Researcher: The target is carbonic anhydrase, with this sequence: MEFASAINCMDGRTQEPVINWLKANYGVKYVDMITEAGPIKIISENSDSCIINSIRERLDISIKAHGSKLIAIVGHYDCAKNPESKNVQIKQIRECINIIKEWFEIEIIGLWVNENWQVEKI

The starting binder is this nanobody: EVQLLESGGGEVQPGGSLRLSCAASGFTLSDYAMHWYRQAPGKQREWVSTIYILGRTKYAESVKGRFTISRDNAKNTLYLQMSSLRAEDTAVYYCARPNDLNPDILVWGQGTLVTVKP

Backbone model:
């Protein structure tokens, strides 16, 4: 397994923590970072079809061209475009997982980046 | 409380076999990559083997073909099956996993001593 995908907020505080966690725990060499401002809110609420289609297309590239066998869906503390509590973001993540399962048959996990910028598996 | 407790170490003749166990408590072992490391007297601690969450395994060149890492998720236990043991395998063996707060740092067990007698 060389690649994984991460649907992740564009927030720069979250990028390295998520990449490093996936490398350490899944042994991937590269992480395709698929970023938006608050992507779990956008996907779970179906609030922007253009952004959602772009996310799906980038996931398709990661899976088919790079051979990714894992997608991580990431929520985080202090998200400007999704200022919800951890518990609400976990619900959004679970809904994202349900939606993305309909797009691809692949392992999907949820991750939370906490107030110390460290990753917890949901 | 996260705990890793190694067992199964002891004295063995060259060419012999041992199985090391690492009992995990306070976390679900299958949610983490799990590692074996060893430290020979007077040497730096060195990586031996890893099993990743999805089951892929990797080994240090010095142990390939002789050691097998495995886990039993129902027992929450990591194993290292060692065979064709050599004097150079004498070491304290540690199991480890990535730290939740910083995955570049490892959480360690207390270690179990393996002595391969000449």
């Amino acid at each position: 397994m060389e690649f994984a995908s991460a649907i992740n907020c564009m927030d720069g505080r979250t990028q390295e923590p998520v990449i490093n966690w996936l490398k350490a725990n899944y042994g991937v060499k590269y992480v395709d970072m698929i970023t938006e401002a608050g992507p779990i809110k956008i996907i779970s609420e179906n609030s922007d079809s253009c952004i959602i289609n772009s996310i799906r297309e980038r996931l398709d590239i990661s899976i088919k061209a790079h051979g990714s066998k894992l997608i991580a869906i990431v929520g985080h503390y202090d998200c400007a475009k999704n200022p919800e509590s951890k518990n609400v973001q976990i619900k959004q993540i679970r809904e994202c997982i349900n939606i993305i399962k309909e797009w691809f048959e692949i392992e999907i996990i949820g991750l939370w980046v906490n107030e110390n910028w460290q990753v917890e598996k949901i | 409380e996260v705990q890793l407790l190694e067992s199964g170490g002891g004295e063995v003749q060259p060419g012999g076999s041992l199985r090391l166990s690492c009992a995990a408590s306070g976390f679900t072992l299958s949610d983490y990559a799990m590692h074996w490391y060893r430290q020979a007297p007077g040497k730096q601690r060195e990586w031996v083997s890893t099993i990743y969450i999805l089951g892929r395994t990797k080994y240090a060149e010095s142990v390939k073909g002789r050691f097998t890492i495995s886990r039993d998720n129902a027992k929450n236990t990591l194993y290292l099956q060692m065979s064709s043991l050599r004097a150079e395998d004498t070491a304290v063996y540690y199991c480890a996993r990535p730290n939740d707060l910083n995955p570049d740092i490892l959480v360690w067990g207390q270690g179990t001593l393996v002595t391969v007698k000449p």

All structures and binding outcomes here are computed rather than measured.

Numbering residues sequentially along each chain, how does histidine in place of the binder's Tyr52 alter the interaction?

Modeller: The predicted interaction is greatly diminished. Tyr52, in CDR2, rests against the target's Tyr26 and Gly27. Histidine is smaller and more polar, so it may cover that patch poorly, but the variant has no reliable bound arrangement in which to check this. The starting design remains the incumbent, the best so far.

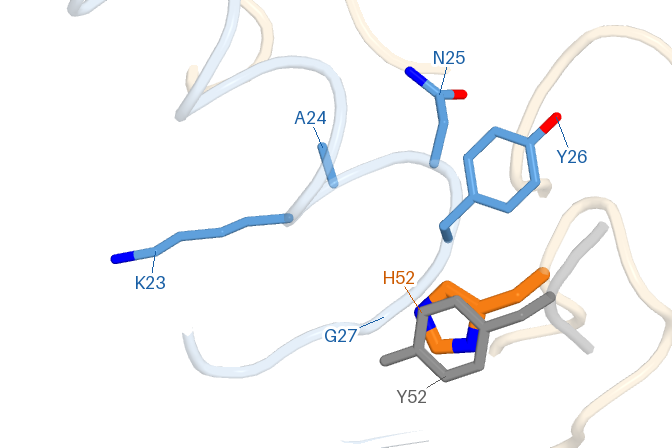
Histidine in place of binder Tyr52, with the old side chain gray, the new one orange and target residues Lys23 to Gly27 blue. Throughout, dashed lines are the polar contacts of just the one model drawn; a bond that most other predictions lack is treated as absent in the text.

Researcher: True or false: tryptophan in place of Ile53 would outperform the incumbent.

Modeller: False, it is predicted to underperform badly. Ile53, also in CDR2, forms a backbone-to-backbone hydrogen bond with the target's Asn25 and nestles against Asn25 and Tyr26. With tryptophan, the binder cannot be placed with confidence. A bulky double ring might hold the backbones too far apart to bond. Ile53 stays.

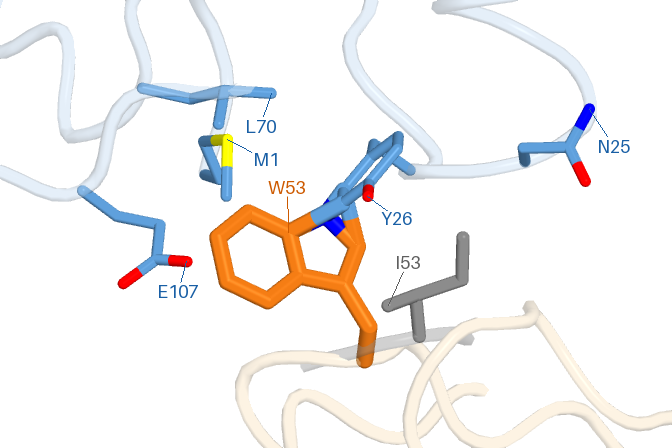
Tryptophan in place of binder Ile53, with target Met1, Asn25, Tyr26, Leu70 and Glu107.

Researcher: Is the variant with leucine in place of Ala33 predicted to bind more strongly?

Modeller: No, it is predicted to bind far more weakly. Ala33, in CDR1, touches the target's Asn25 and hydrogen-bonds to it through its own backbone. So close an approach probably leaves room for a methyl group and little more, although the leucine variant's position is too uncertain to confirm a clash. Alanine is kept.

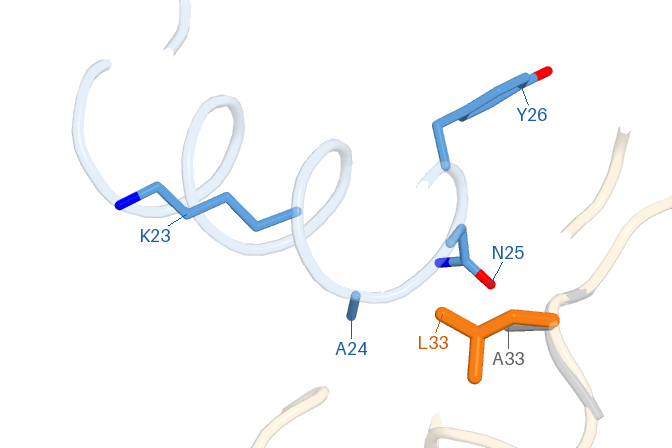
Leucine in place of binder Ala33, laid onto the earlier design's pose, with target Lys23 to Tyr26.

Researcher: What does asparagine in place of Tyr52 do to the interaction?

Modeller: It sharply diminishes the computed interaction, and no dependable complex emerges. Asparagine can form hydrogen bonds but has no ring to lay over the target's Tyr26 and Gly27. Together with the histidine result, this suggests that the position needs a broad packing surface. The incumbent is unchanged.

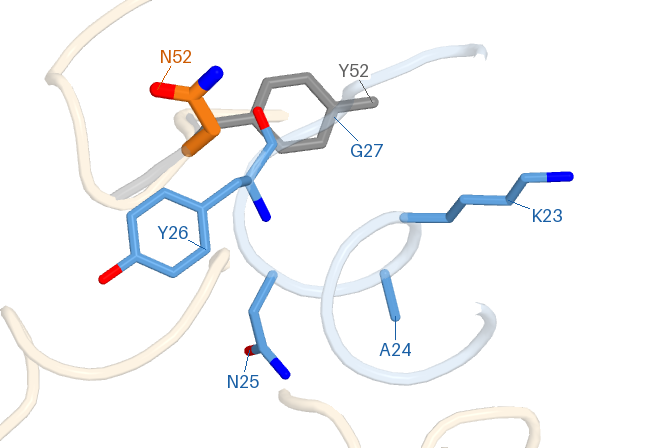
Asparagine in place of binder Tyr52, laid onto the earlier design's pose, with target Lys23 to Gly27.

Researcher: True or false: tryptophan in place of Tyr52, together with arginine in place of Leu101, would beat the incumbent.

Modeller: True, the pair is predicted to bind better. Trp52 keeps the contacts with the target's Tyr26 and Gly27, extends onto Asn25 and hydrogen-bonds to the backbone of Ala24. Its indole offers both a wider face and an NH donor. In CDR3, Arg101 leans on the target's Gln118 much as leucine does. The contacts point toward tryptophan, but neither replacement can take the credit alone. Both pass into the new incumbent.

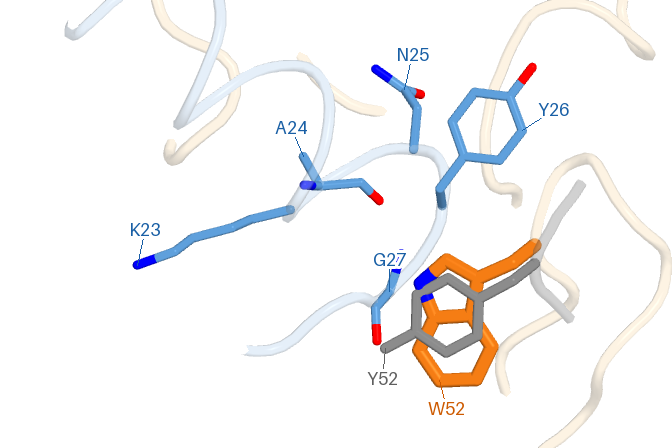
Tryptophan in place of binder Tyr52, with target Lys23 to Gly27.

Researcher: Is valine in place of Arg56 expected to strengthen binding?

Modeller: No, binding is expected to weaken. In the incumbent, this CDR2 arginine hydrogen-bonds to the backbone of the target's Tyr26 and Gly27, where a helix gives way to a loop. Helix ends often expose carbonyl oxygens that suit a long donor side chain. Valine is short, cannot donate and makes no lasting contact, which probably explains the loss. Arg56 stays.

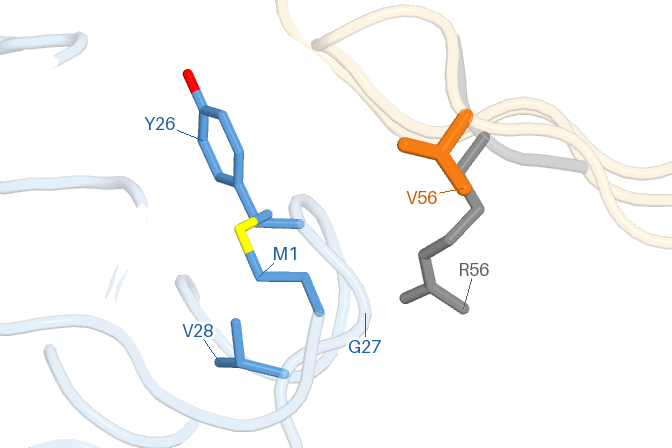
Valine in place of binder Arg56, with target Met1, Tyr26, Gly27 and Val28.

Researcher: How does the interaction change with tryptophan in place of Asp31 and isoleucine in place of Leu54?

Modeller: The modelled interaction is much diminished. Asp31, in CDR1, forms a salt bridge with the target's Lys121, while Leu54, in CDR2, lies against the target's Tyr26 and Glu107. Tryptophan trades the charge for bulk, and isoleucine moves a branch nearer the backbone. Either could spoil the fit, and with no trustworthy structure for the variant, the contacts cannot settle which. Neither is kept.

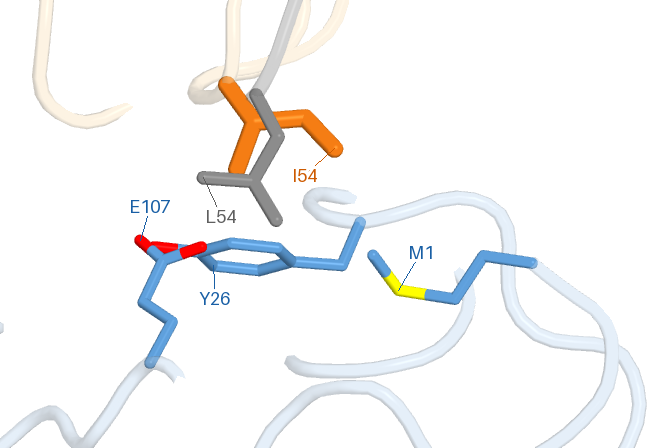
Isoleucine in place of binder Leu54, with target Met1, Tyr26 and Glu107.

Researcher: True or false: tyrosine in place of Trp52, plus alanine in place of Pro98, would outperform the incumbent.

Modeller: False, predicted binding is far worse, and how this variant would sit is unclear. Tyrosine lacks the indole with which Trp52 reaches the target's Ala24 and Asn25. Pro98 also rests on Ala24, and replacing its rigid ring may loosen CDR3. The two effects cannot be separated here, and the incumbent keeps Trp52 and Pro98.

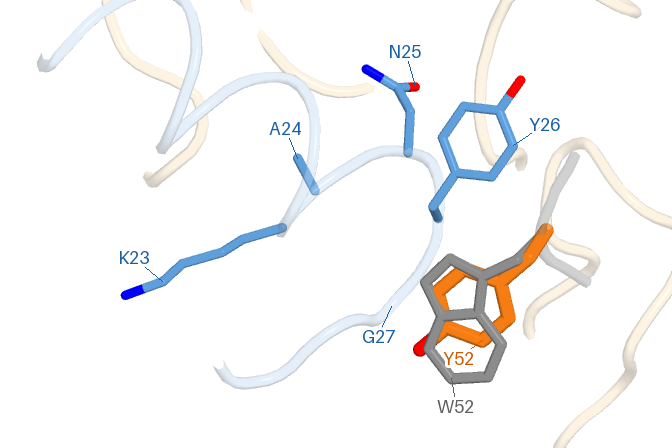
Tyrosine in place of binder Trp52, with target Lys23 to Gly27.

Researcher: Is the variant with threonine in place of Ile53 predicted to bind more tightly?

Modeller: No, it is predicted to bind more weakly. Threonine preserves the backbone pairing with the target's Asn25, still touches Asn25 and Tyr26, and adds a hydrogen bond to the Asn25 backbone. The binder's Leu54 also picks up the target's Met1. However, isoleucine's contact with the target's Trp21 disappears. Nonpolar packing against that ring seems to be worth more than the added polar bond, so Ile53 remains.

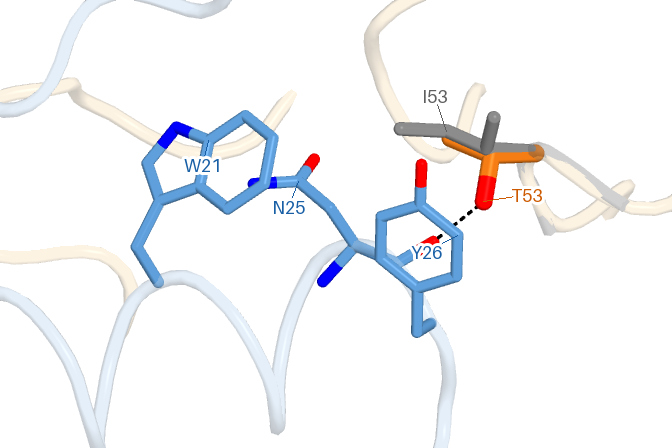
Threonine in place of binder Ile53, with target Trp21, Asn25 and Tyr26.

Researcher: State how alanine in place of Arg101 alters the interaction.

Modeller: The predicted interaction is enhanced. Arginine lies against the target's Gln118, whereas alanine only grazes it, so the contacts do not explain the gain. Possibly a long, charged side chain costs more to immobilize and strip of water than that contact repays. The Ala101 variant becomes the incumbent.

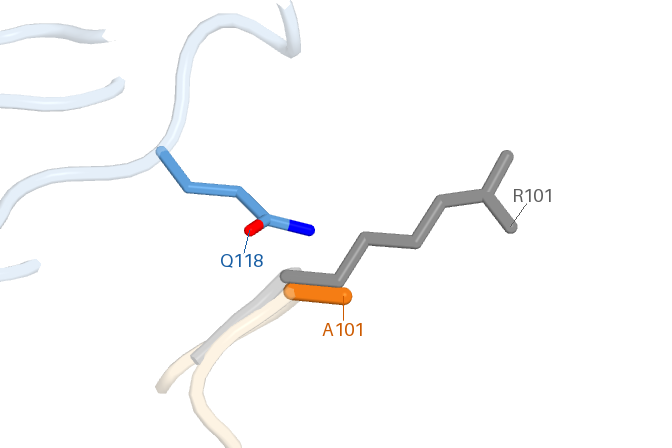
Alanine in place of binder Arg101, with target Gln118.

Researcher: True or false: leucine in place of Asp104 would do better than the incumbent.

Modeller: True, it is computed to bind better. Asp104, in CDR3, has no persistent contact with the target, while leucine settles against Asn20 on the target's helix. Even a polar residue such as asparagine offers surface for packing. The gain plausibly comes from that contact, from removing an unpartnered charge near the interface, or from both. Leu104 is carried forward.

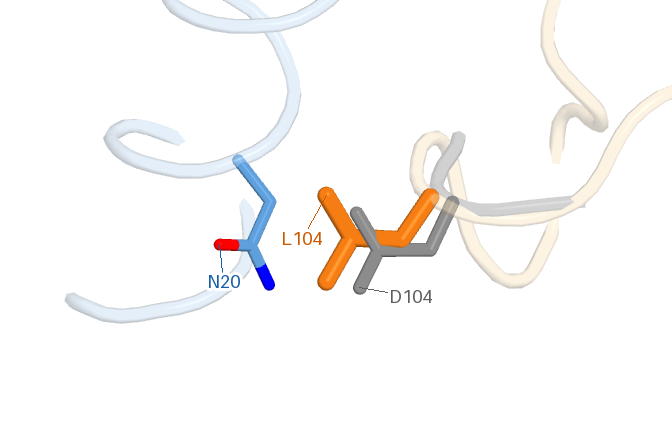
Leucine in place of binder Asp104, with target Asn20.

Researcher: Is stronger binding predicted with tyrosine in place of Pro98 and leucine in place of Pro103?

Modeller: No, the prediction is far weaker binding. Tyr98 still meets the target's Ala24, and Leu103 still meets Asn20, but Pro103's contact with the target's Trp21 is gone. Elsewhere, the binder's Ile53, Leu54 and Leu104 lose the target's Trp21, Glu107 and Asn20, respectively. Trp52 regains its hydrogen bond to the Ala24 backbone, which the incumbent now lacks, but that does not compensate. Such scattered changes suggest that one or both CDR3 prolines help seat the whole binder. Both stay.

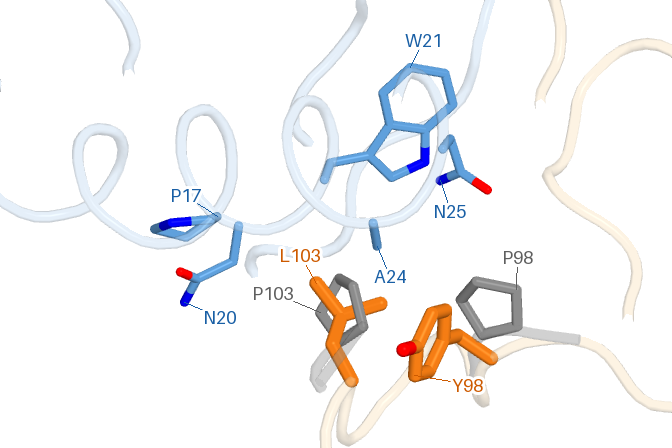
Tyrosine in place of binder Pro98 and leucine in place of Pro103, with target Pro17, Asn20, Trp21, Ala24 and Asn25.

Researcher: How does glutamine in place of Asp31 affect the interaction?

Modeller: It leaves the predicted interaction about the same. Neutral glutamine gives up the packing and salt bridge with the target's Lys121 and merely brushes Trp21 and Asn25. The bridge may contribute little overall, as is common when water competes for both charges. The incumbent keeps Asp31.

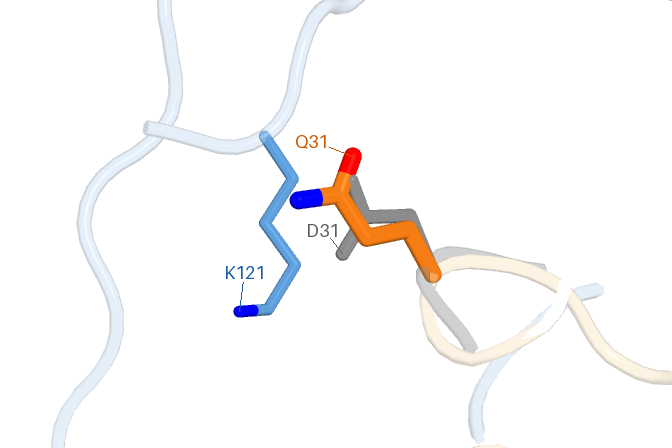
Glutamine in place of binder Asp31, with target Lys121.

Researcher: True or false: glutamate in place of Asp31 would outperform the incumbent.

Modeller: False, the two are predicted to roughly tie. Glutamate retains the negative charge on a longer side chain, yet forms no bridge to the target's Lys121 and only skims Asn25. This again suggests that the salt bridge is dispensable. Asp31 stays.

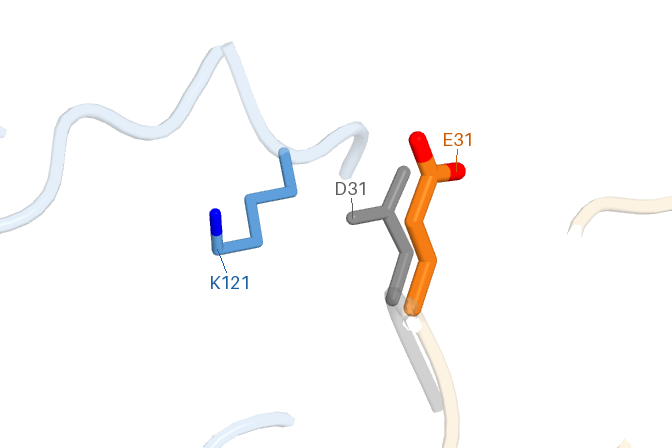
Glutamate in place of binder Asp31, with target Lys121.

Researcher: Is the variant with glutamine in place of Ala101 expected to bind more strongly?

Modeller: No, its expected binding is comparable. Like alanine, glutamine makes only glancing contact with the target's Gln118. Since a fairly long neutral side chain is tolerated, arginine's disadvantage may lie in its charge or still greater reach. Ala101 is retained.

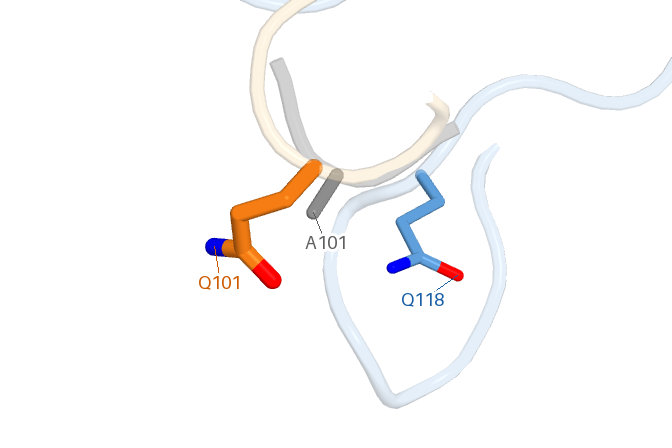
Glutamine in place of binder Ala101, with target Gln118.

Researcher: What happens to the interaction with glutamine in place of Pro98?

Modeller: It is greatly diminished in the prediction. Glutamine exchanges proline's packing against the target's Ala24 for a hydrogen bond to Asn25, and the binder's Ile53 loses touch with the target's Trp21. This replacement comes alone, so it shows that position 98 matters in itself, probably because proline both fits against the helix and stiffens CDR3. The incumbent stands.

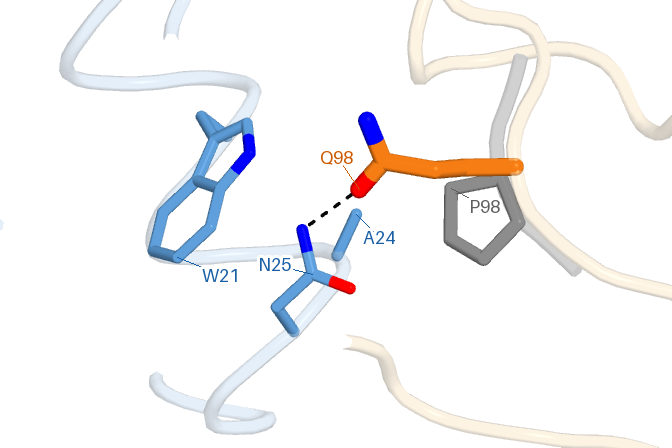
Glutamine in place of binder Pro98, with target Trp21, Ala24 and Asn25.

Researcher: Which design is best overall?

Modeller: The one with tryptophan in place of Tyr52, alanine in place of Leu101 and leucine in place of Asp104. It is predicted to bind far better than the starting design, and its interface is modelled with confidence. Its sequence is: EVQLLESGGGEVQPGGSLRLSCAASGFTLSDYAMHWYRQAPGKQREWVSTIWILGRTKYAESVKGRFTISRDNAKNTLYLQMSSLRAEDTAVYYCARPNDANPLILVWGQGTLVTVKP

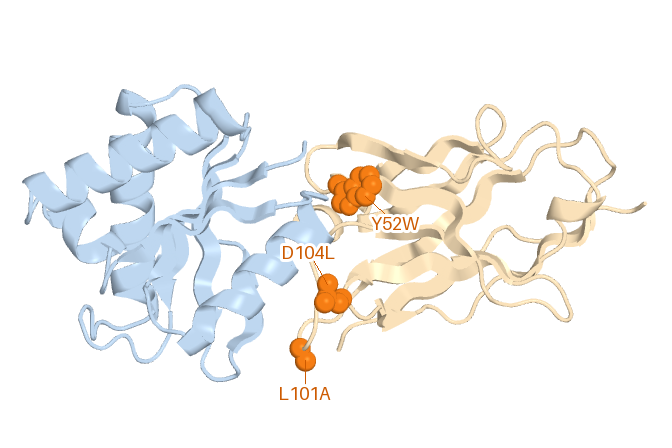
The whole final complex, with the target pale blue, the binder pale orange and the side chains that differ from the start as orange spheres.

Researcher: What does this target want from a binder?

Modeller: The predictions favor close packing along the target's stretch from Asn20 to Gly27, backed by hydrogen bonds at Asn25 and Gly27. On the binder, that means a small residue at 33, a broad aromatic at 52, a medium-sized nonpolar side chain at 53 and a long hydrogen-bond donor at 56. In CDR3, they favor proline at 98 against the target's Ala24 and leucine at 104 against Asn20. The binder's Leu54 and Pro103 also line the interface and look worth keeping, though each is replaced only as part of a pair. Position 31 tolerates glutamine or glutamate, and 101 does better with alanine or glutamine than with arginine.

The predictions argue against extra bulk at 33 or 53, smaller polar residues at 52 or 53, a short nonpolar residue at 56 and the loss of Pro98. At both 53 and 98, a new hydrogen bond that comes at the expense of packing leaves predicted binding weaker.